# Campylobacter acyl carrier protein: an antibody interface, one variant at a time

Target, acyl carrier protein from Campylobacter: MTRAEFTAWLKKLNLDKKGLSAMTGLSYNSINNWNGENKPFPSWIRSWFENYEMAQKYKALKEALGD

Starting antibody, heavy-chain and light-chain variable domains, each numbered sequentially: VH: EVKLQQSGAELVKPGASVKLSCTASGFPIIDYIIHWVKQRPGQGLEWIGRIRPKTGETKYDPKFQGKATITVDMYSNIAYLRLTSLTSEDTAVYYCGRFLIETIRFLWGAGTTVTVSS VL: DIELTQSPSSVPVTLGESVSISCRSSTSLLLDNGITALYWFLQRPGQSPQLLIYYVSDLVSGVSDRFSGSGSGTDFTLRISRVEAGDFGVYYCLQTPTSVNTFGSGTKLEIK

Backbone model:
Amino acid sequence: MTRAEFTAWLKKLNLDKKGLSAMTGLSYNSINNWNGENKPFPSWIRSWFENYEMAQKYKALKEALGD
Amino acid sequence: EVKLQQSGAELVKPGASVKLSCTASGFPIIDYIIHWVKQRPGQGLEWIGRIRPKTGETKYDPKFQGKATITVDMYSNIAYLRLTSLTSEDTAVYYCGRFLIETIRFLWGAGTTVTVSS
Amino acid sequence: DIELTQSPSSVPVTLGESVSISCRSSTSLLLDNGITALYWFLQRPGQSPQLLIYYVSDLVSGVSDRFSGSGSGTDFTLRISRVEAGDFGVYYCLQTPTSVNTFGSGTKLEIK
């Protein structure tokens, strides 16, 4: 995970670092410090973004078309 | 097995009204949005509207405001589409549909043909 | 109100060729949660519409990977690789919901 990839994920999901902090329980300062070098992104962050996207899609389909 | 069974073909005169039925089998209609779609002979699909039976909320395409009314009878498990002031433009096949979230597919009825003829 | 304009309205295709179909929206289909609410359907002759792709590029389970979707904002494309006999019919884009659902104008894929 690079800084550019992380930023692209946030934009794709219409999230900011405050939103990510609230959902993960990690401090804003910790999230803001991730740089992909001496402060690497967590190994789980890609999987988290992918699962968040899937959950958002399921909810949106259900609301718009299903129930 | 879940399915939607639609009422039979209608031959009606201009200016009349018609009420089409869509009976849900294998699931309680109250739990699911019911969509209605129109297709004129040789023409494309037009979304008419939908109802959320649990709340009674309906949404209609502006072209169908005042033309179409969607209702549900929870007791009989039937959704209805009422069309008023019929003209030749209303000659079409009308489909009801439900979205199957588990498989990400639509379940459609076989359609009801309405023919408006003088 | 949202309008979805498809182009071309009809395209003759030889079996085994690839084809692209365009859908243009009068307004952005991007939702607040980052989802773009654009779908693709195929209606084969005498059949009900079949959902192929949801949310621009997500393939419905069991739909061939010869189908792919792309685009963003207002411009979207459905691509069909190596067209087969079962691919002929009318393709529709659909948007949901800002205020109402809207089908696109349709693109007929027919044998050349």

Every structure and every effect on binding described here comes from a prediction model, not from a laboratory test.

## 1. Light-chain N101Y

Q: Asn101 sits in the third light-chain CDR loop. What does an aromatic residue do there?

A: N101Y is expected to leave affinity about unchanged, so the working design stays as it was. Asn101 has only a slight contact with the target's Leu65. Tyr101 rests against Leu65 more fully, and its side chain hydrogen-bonds to the backbone of the target's Ala64. Meanwhile, light-chain Ile35 loses its contact with the target's Gln56. That loss may offset the gain, though the contacts alone cannot settle it.

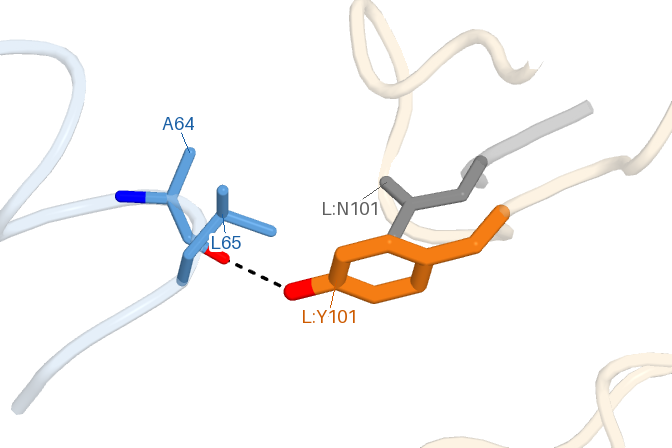
Light-chain N101Y, with the old side chain in gray, the new one in orange, and the target's Ala64 and Leu65 in blue. The close-ups each come from a single predicted structure, whose polar contacts are dashed; the discussion ignores those that don't recur across predictions.

## 2. Heavy-chain F99W

Q: Phe99 is in the third heavy-chain CDR loop. Can it be exchanged for the larger aromatic Trp?

A: This substitution is expected to reduce affinity sharply, and it is not kept. In the working design, Phe99 lies against the target's Leu61, Leu65 and Gly66. With Trp99 the model no longer places the residue reliably, so there are no new contacts to compare. Trp is bulkier than Phe, and the space here may be too tight for it.

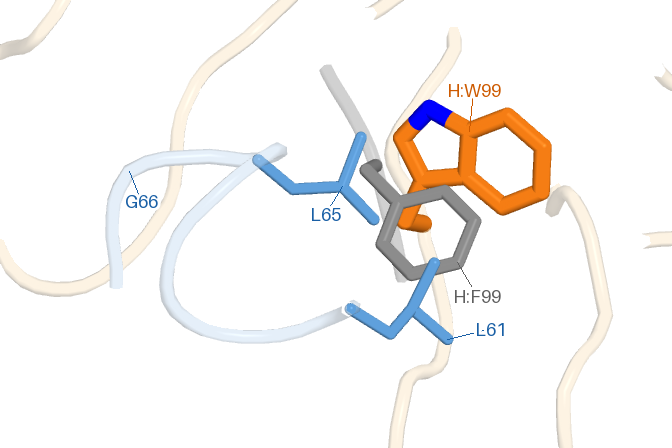
Heavy-chain F99W beside the target's Leu61, Leu65 and Gly66.

## 3. Heavy-chain H35K with light-chain Y39V and N101L

Q: This variant combines three substitutions: H35K in the first heavy-chain CDR, Y39V in the first light-chain CDR and N101L in the third. How does the set perform?

A: Together they are expected to reduce affinity, and none is carried forward. Lys35 keeps what His35 had: a side-chain hydrogen bond to the backbone of the target's Leu65 and contact with that residue. Leu101 also touches Leu65. Val39, however, has none of Tyr39's contacts with the target's Leu61 and Leu65, and heavy-chain Ile33 loses contacts with Leu65 and Asp67 as well as a backbone hydrogen bond to Gly66. The smaller Val may leave a gap, but the three changes cannot be separated.

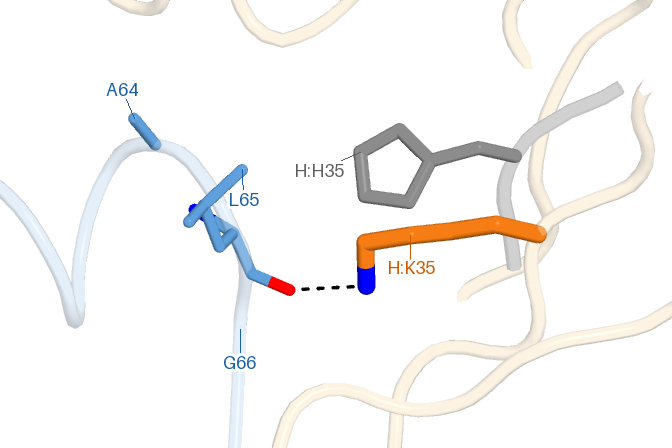
Heavy-chain H35K near the target's Ala64, Leu65 and Gly66.

## 4. Light-chain D32S

Q: Asp32 belongs to the first light-chain CDR. Does its negative charge matter?

A: Affinity is expected to stay about the same with D32S, and the working design is retained. Asp32 hydrogen-bonds to the target's Asn14 through its own backbone, and Ser32 does the same. Because the side chain is not what makes this bond, it is reasonable that losing the charge costs little.

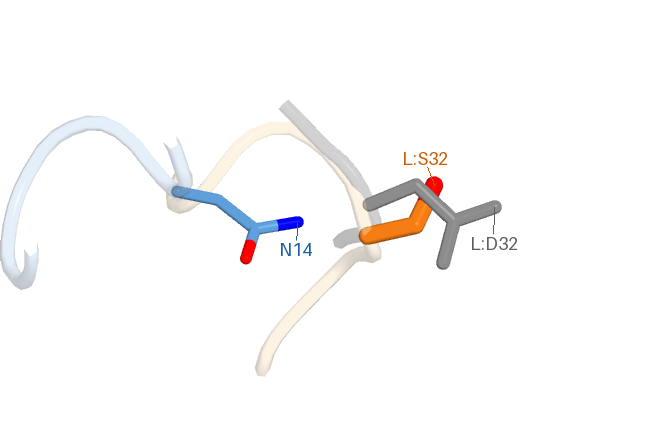
Light-chain D32S next to the target's Asn14.

## 5. Light-chain P97R

Q: Pro97 is in the third light-chain CDR. What follows from replacing it with a long, positively charged Arg?

A: P97R is expected to enhance affinity, and it joins the working design. Neither Pro97 nor Arg97 holds a steady contact with the target. The one recorded gain is next door, where light-chain Thr96 now touches the target's Leu65. Pro is unusually rigid, so its removal may let the loop settle differently, but the contacts explain the improvement only in part.

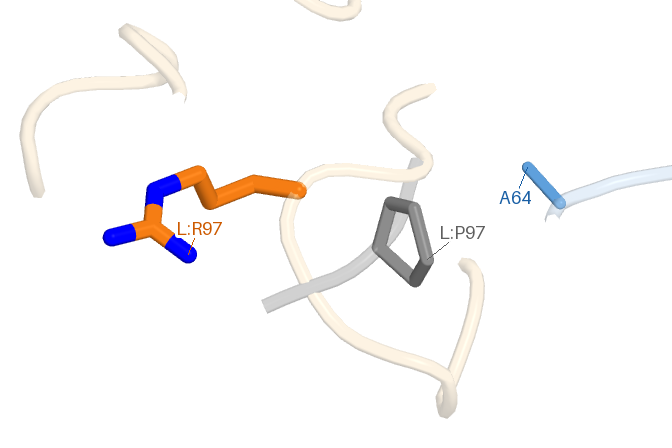
Light-chain P97R, drawn with the target's Ala64.

## 6. Light-chain Y55S

Q: Tyr55 lies in the second light-chain CDR. What if this large aromatic is cut down to Ser?

A: The substitution is expected to enhance affinity and is carried forward. On paper it gives things up: Tyr55 touches the target's Lys57 and Leu61 and hydrogen-bonds to the backbone of Leu61, whereas Ser55 touches only Lys57. Heavy-chain Arg52 also loses its salt bridge with the target's Glu63. In return, light-chain Asn33 gains contact with Gln56, Asp58 with Lys57, and Thr96 with Ala64. A smaller residue may let these neighbors sit closer.

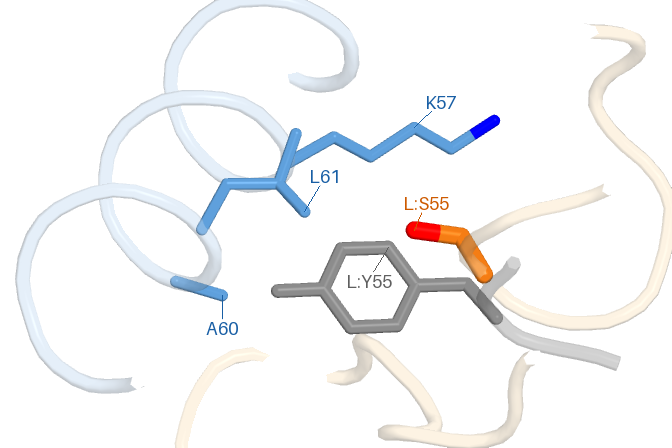
Light-chain Y55S beside the target's Lys57, Ala60 and Leu61.

## 7. Heavy-chain T58I with light-chain L30V and N101Y

Q: N101Y returns, now on the updated working design and accompanied by T58I in the second heavy-chain CDR and L30V in the first light-chain CDR. What does the trio do?

A: The trio is expected to enhance affinity, and all three substitutions are kept. Residues 58 and 30 have no steady target contact before or after. Tyr101 replaces Asn101's faint contacts with a firmer one to the target's Ala64, plus a side-chain hydrogen bond to that residue's backbone. Heavy-chain Arg50 gains hydrogen bonds to the backbones of Glu63 and Ala64, and Tyr32 reaches Asp67. Some heavy-chain bonds from Ile33 and Arg52 are lost. Which substitution deserves credit is unknown; N101Y alone made little difference on the starting design.

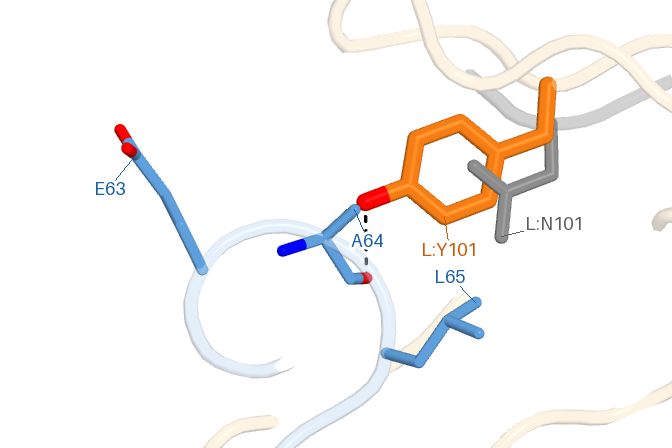
Light-chain N101Y with the target's Glu63, Ala64 and Leu65.

## 8. Light-chain D58G

Q: Asp58 is in the second light-chain CDR. What happens when its side chain is removed?

A: D58G is expected to reduce affinity severely, so Asp58 stays. It forms a salt bridge with the target's Lys57 and also lies against it, while Gly58 has no steady contact at all. Losing a negative charge opposite a positive one is a likely reason for the drop. Contacts elsewhere go too, including that of light-chain Asn33 with Gln56.

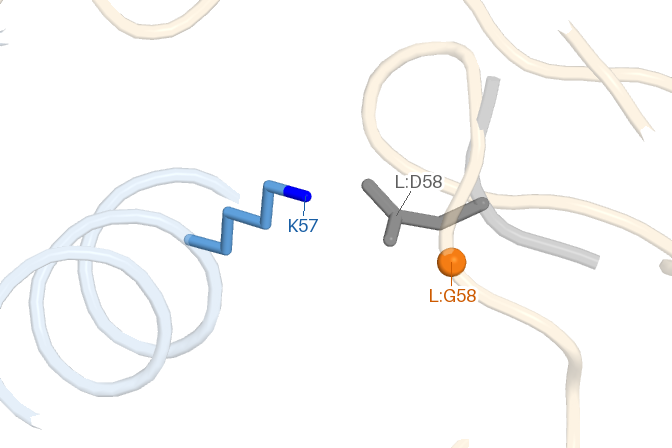
Light-chain D58G facing the target's Lys57.

## 9. Light-chain I35M

Q: Ile35, in the first light-chain CDR, is branched and greasy. Would the longer, more flexible Met serve as well?

A: Affinity is expected to be reduced, and I35M is dropped. Oddly, the local contacts grow: Ile35 touches the target's Gln56 and Lys57, and Met35 touches both plus Glu53. On the heavy chain, Arg50 loses its bond to Glu63 and Ile101 its contact with Asp67, although other contacts appear. The contact list does not explain the result; the cost of holding a flexible side chain still is one possibility.

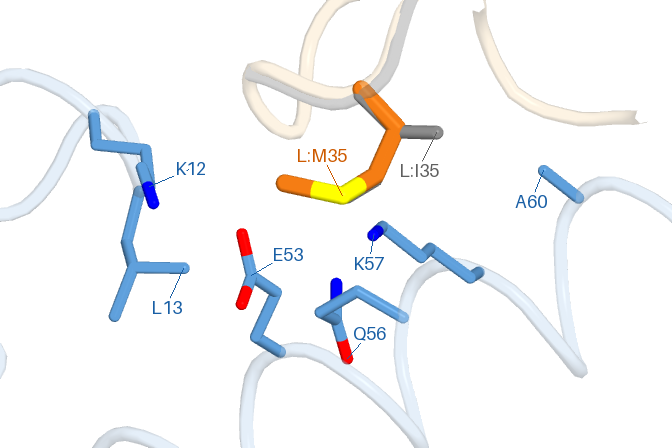
Light-chain I35M among target residues including Glu53, Gln56 and Lys57.

## 10. Heavy-chain F106Y

Q: Phe106 is in the third heavy-chain CDR. Tyr differs from it by a single hydroxyl group. Is that tolerated?

A: F106Y is expected to reduce affinity drastically, and the working design keeps Phe106. That residue lies against the target's Leu65. With Tyr106, the model cannot settle on a reliable placement. The added polar group may be unwelcome in greasy surroundings.

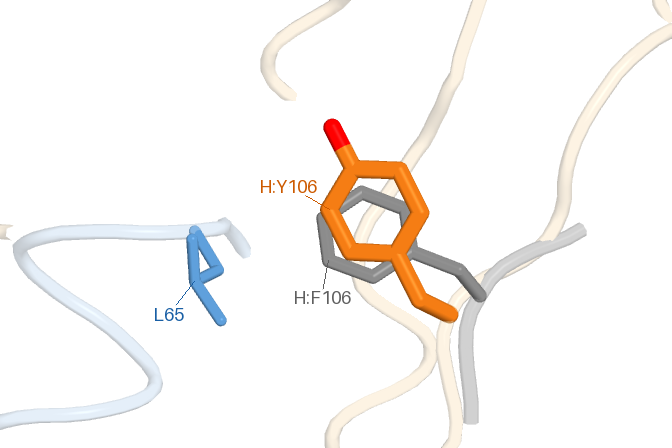
Heavy-chain F106Y laid onto the earlier design's pose, near the target's Leu65.

## 11. Light-chain Y54F

Q: Tyr54 is a framework residue that reaches the target. Does it need its hydroxyl group?

A: Apparently not: Y54F is expected to leave affinity roughly where it was, and the working design is unchanged. Tyr54 and Phe54 both rest against the target's Leu61. The shared aromatic ring probably does most of the work.

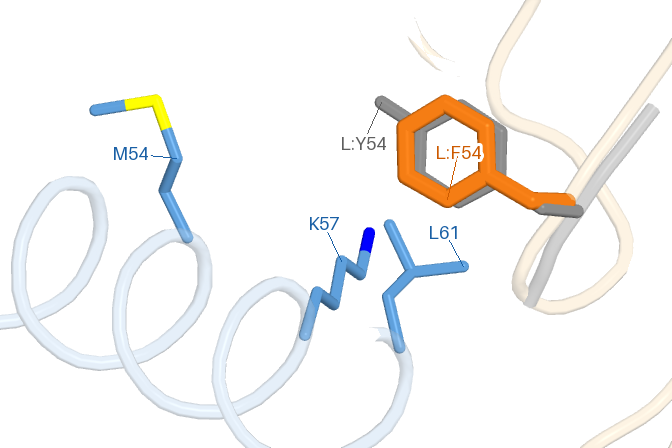
Light-chain Y54F near the target's Met54, Lys57 and Leu61.

## 12. Heavy-chain R52K and F106Y with light-chain G34R

Q: Here F106Y is joined by R52K in the second heavy-chain CDR and G34R in the first light-chain CDR. How does the combination fare?

A: It is expected to reduce affinity drastically, and nothing is carried forward. Before the change, Arg52 lightly touches the target's Lys62, Glu63 and Asp67, and Gly34 is close to Lys12, Leu13 and Asn14. Afterwards, none of the three new residues is placed reliably. F106Y alone had an equally severe effect, so this variant says little about R52K or G34R.

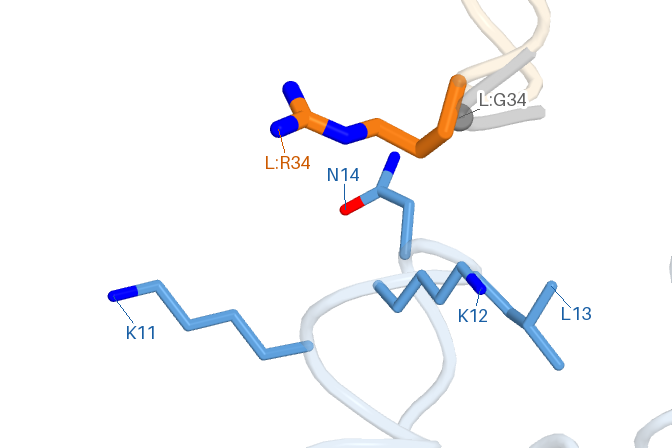
Light-chain G34R near the target's Lys11, Lys12, Leu13 and Asn14.

## 13. Heavy-chain I101Y

Q: Ile101 is in the third heavy-chain CDR. Can an aromatic with a polar tip replace it?

A: I101Y is expected to reduce affinity, and Ile101 is retained. Ile101 touches the target's Tyr58, Leu61, Lys62 and Asp67; Tyr101 keeps only Tyr58 and Lys62. Losing a greasy contact with Leu61 may outweigh the bonds that heavy-chain Ile33 and Arg52 gain to the target's tail.

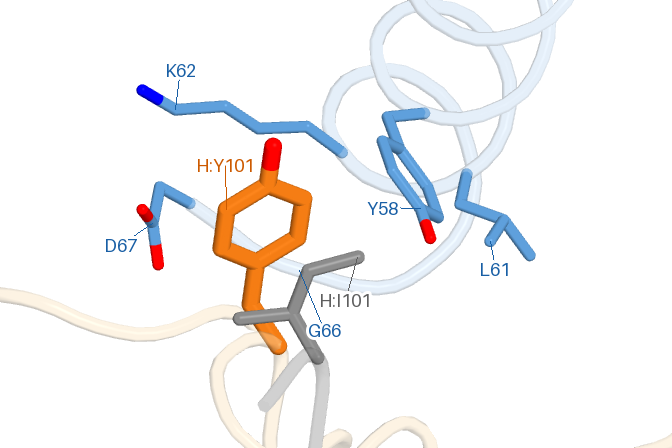
Heavy-chain I101Y with target residues including Tyr58, Leu61 and Lys62.

## 14. Heavy-chain R50L

Q: Arg50 lies in the second heavy-chain CDR. What if its charge gives way to a greasy Leu?

A: Little change in affinity is expected, and the working design stands. Arg50's side chain hydrogen-bonds to the backbones of the target's Glu63 and Ala64, while Leu50 only grazes Ala64. Heavy-chain Arg52, however, now bonds to the backbone of Glu63, which may make up part of the loss.

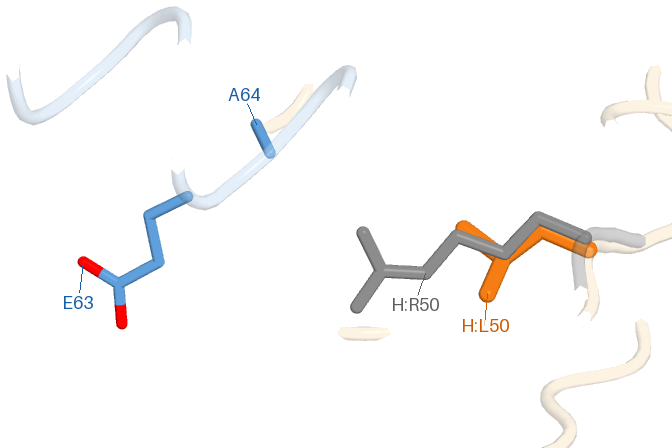
Heavy-chain R50L beside the target's Glu63 and Ala64.

## 15. Light-chain G34N

Q: Gly34 has no side chain. Does giving it a polar one, Asn, help this first light-chain CDR?

A: G34N is expected to reduce affinity, and it is not kept. Asn34 does gain side-chain hydrogen bonds to the backbones of the target's Lys11 and Lys12, where Gly34 has only faint contacts. Yet light-chain Asn33 loses its contact with Gln56. Adding bulk at a glycine may disturb the loop around it.

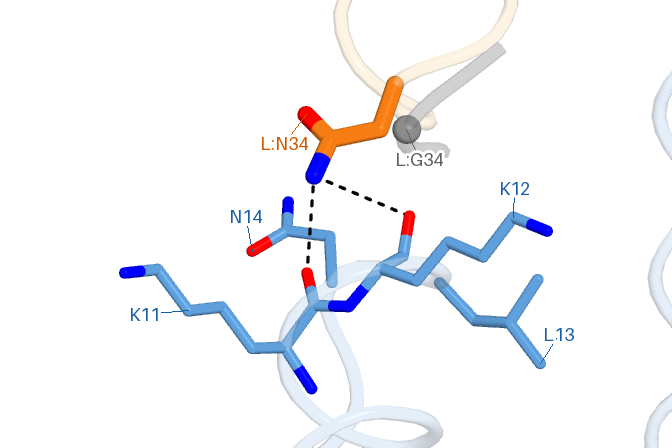
Light-chain G34N near the target's Lys11, Lys12, Leu13 and Asn14.

## 16. Heavy-chain F106G

Q: What remains if the side chain at heavy-chain position 106 is removed altogether?

A: Very little, it seems: F106G is expected to reduce affinity drastically and is rejected. Gly106 has no steady contact, so Phe106's hold on the target's Leu65 is gone. The damage spreads, with Phe99 losing Leu61 and Ile101 losing Tyr58 and Leu61. The missing greasy bulk is a plausible cause.

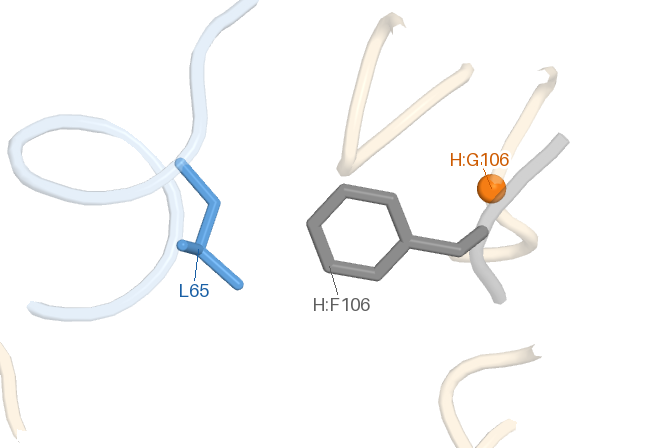
Heavy-chain F106G opposite the target's Leu65.

## 17. Heavy-chain F99T and I101F with light-chain N33H

Q: Two substitutions in the third heavy-chain CDR, F99T and I101F, are paired with N33H in the first light-chain CDR. What is the joint effect?

A: The variant is expected to reduce affinity drastically, and all three are discarded. Thr99 swaps Phe99's contacts with the target's Leu61 and Leu65 for a hydrogen bond to the backbone of Leu65. Phe101 keeps Tyr58, Leu61 and Lys62 but loses Asp67. His33 still touches Gln56, though its hydrogen bond moves from there to Tyr52. Loss of greasy surface at position 99 may contribute, but the effects cannot be separated.

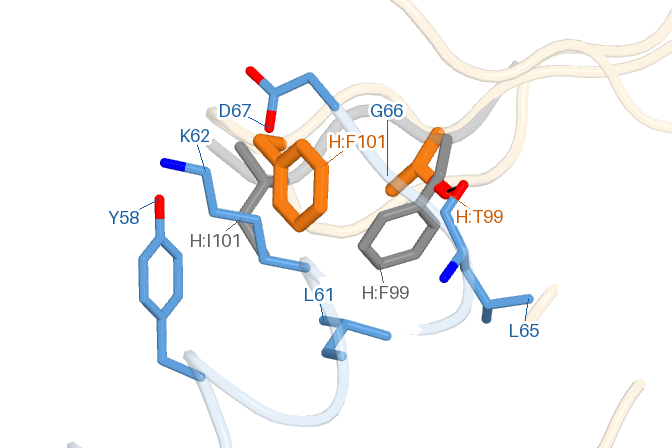
Heavy-chain F99T and I101F with target residues including Tyr58, Leu61 and Leu65.

## 18. Light-chain G34W

Q: Could a large aromatic at light-chain position 34 gain more from the target than Gly does?

A: It gains contacts, but G34W is expected to reduce affinity, and Gly34 stays. Trp34 touches the target's Leu13, Glu53, Gln56 and Lys57 and hydrogen-bonds to the backbone of Leu13. Its neighbors pay: Asp32 loses its bond to Asn14, and Asn33 loses Gln56. As with Asn, a side chain here may crowd the loop.

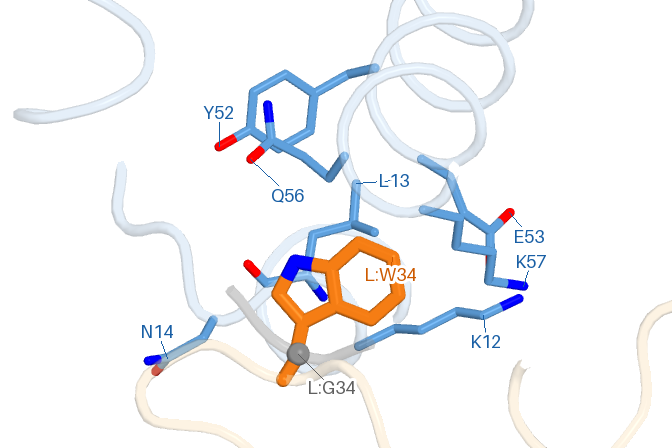
Light-chain G34W among target residues including Leu13, Glu53, Gln56 and Lys57.

## The final design

The best design is the one reached with the seventh variant. It carries light-chain P97R, Y55S, L30V and N101Y and heavy-chain T58I, and its affinity is expected to be far higher than the starting antibody's.

Final antibody, heavy-chain and light-chain variable domains: VH: EVKLQQSGAELVKPGASVKLSCTASGFPIIDYIIHWVKQRPGQGLEWIGRIRPKTGEIKYDPKFQGKATITVDMYSNIAYLRLTSLTSEDTAVYYCGRFLIETIRFLWGAGTTVTVSS VL: DIELTQSPSSVPVTLGESVSISCRSSTSLVLDNGITALYWFLQRPGQSPQLLIYSVSDLVSGVSDRFSGSGSGTDFTLRISRVEAGDFGVYYCLQTRTSVYTFGSGTKLEIK

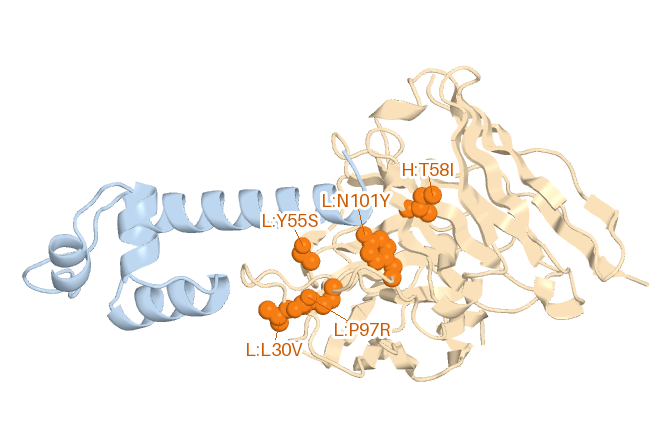
The whole final complex, with the target in pale blue, the antibody in pale orange, and side chains that differ from the start as orange spheres.

## What this target wants from a binder

The predictions favor a greasy heavy-chain center set against the target's Leu61 and Leu65. Position 106 calls for Phe: both a hydroxyl group and an empty space are heavily penalized. Position 99 also favors Phe, since Trp fares badly; Thr failed only in company, so its own effect is uncertain. At 101, Ile is preferred to Tyr, while Phe remains unresolved.

On the light chain, the clearest need is a negative charge at 58 to meet the target's Lys57. Ile suits 35 better than Met, and Gly suits 34 better than Asn or Trp, even though both of those add contacts. An aromatic ring at 54 is enough, with or without its hydroxyl. Ser at 55 and Arg at 97 are favored over the original Tyr and Pro. Tyr at 101 is compatible with the best design, but its own benefit is unproven.

Some positions look forgiving: light-chain 32 accepts Ser, and heavy-chain 50 accepts Leu. What the predictions advise against is disturbing the greasy center, removing the charge opposite Lys57, or judging a substitution by its new contacts alone.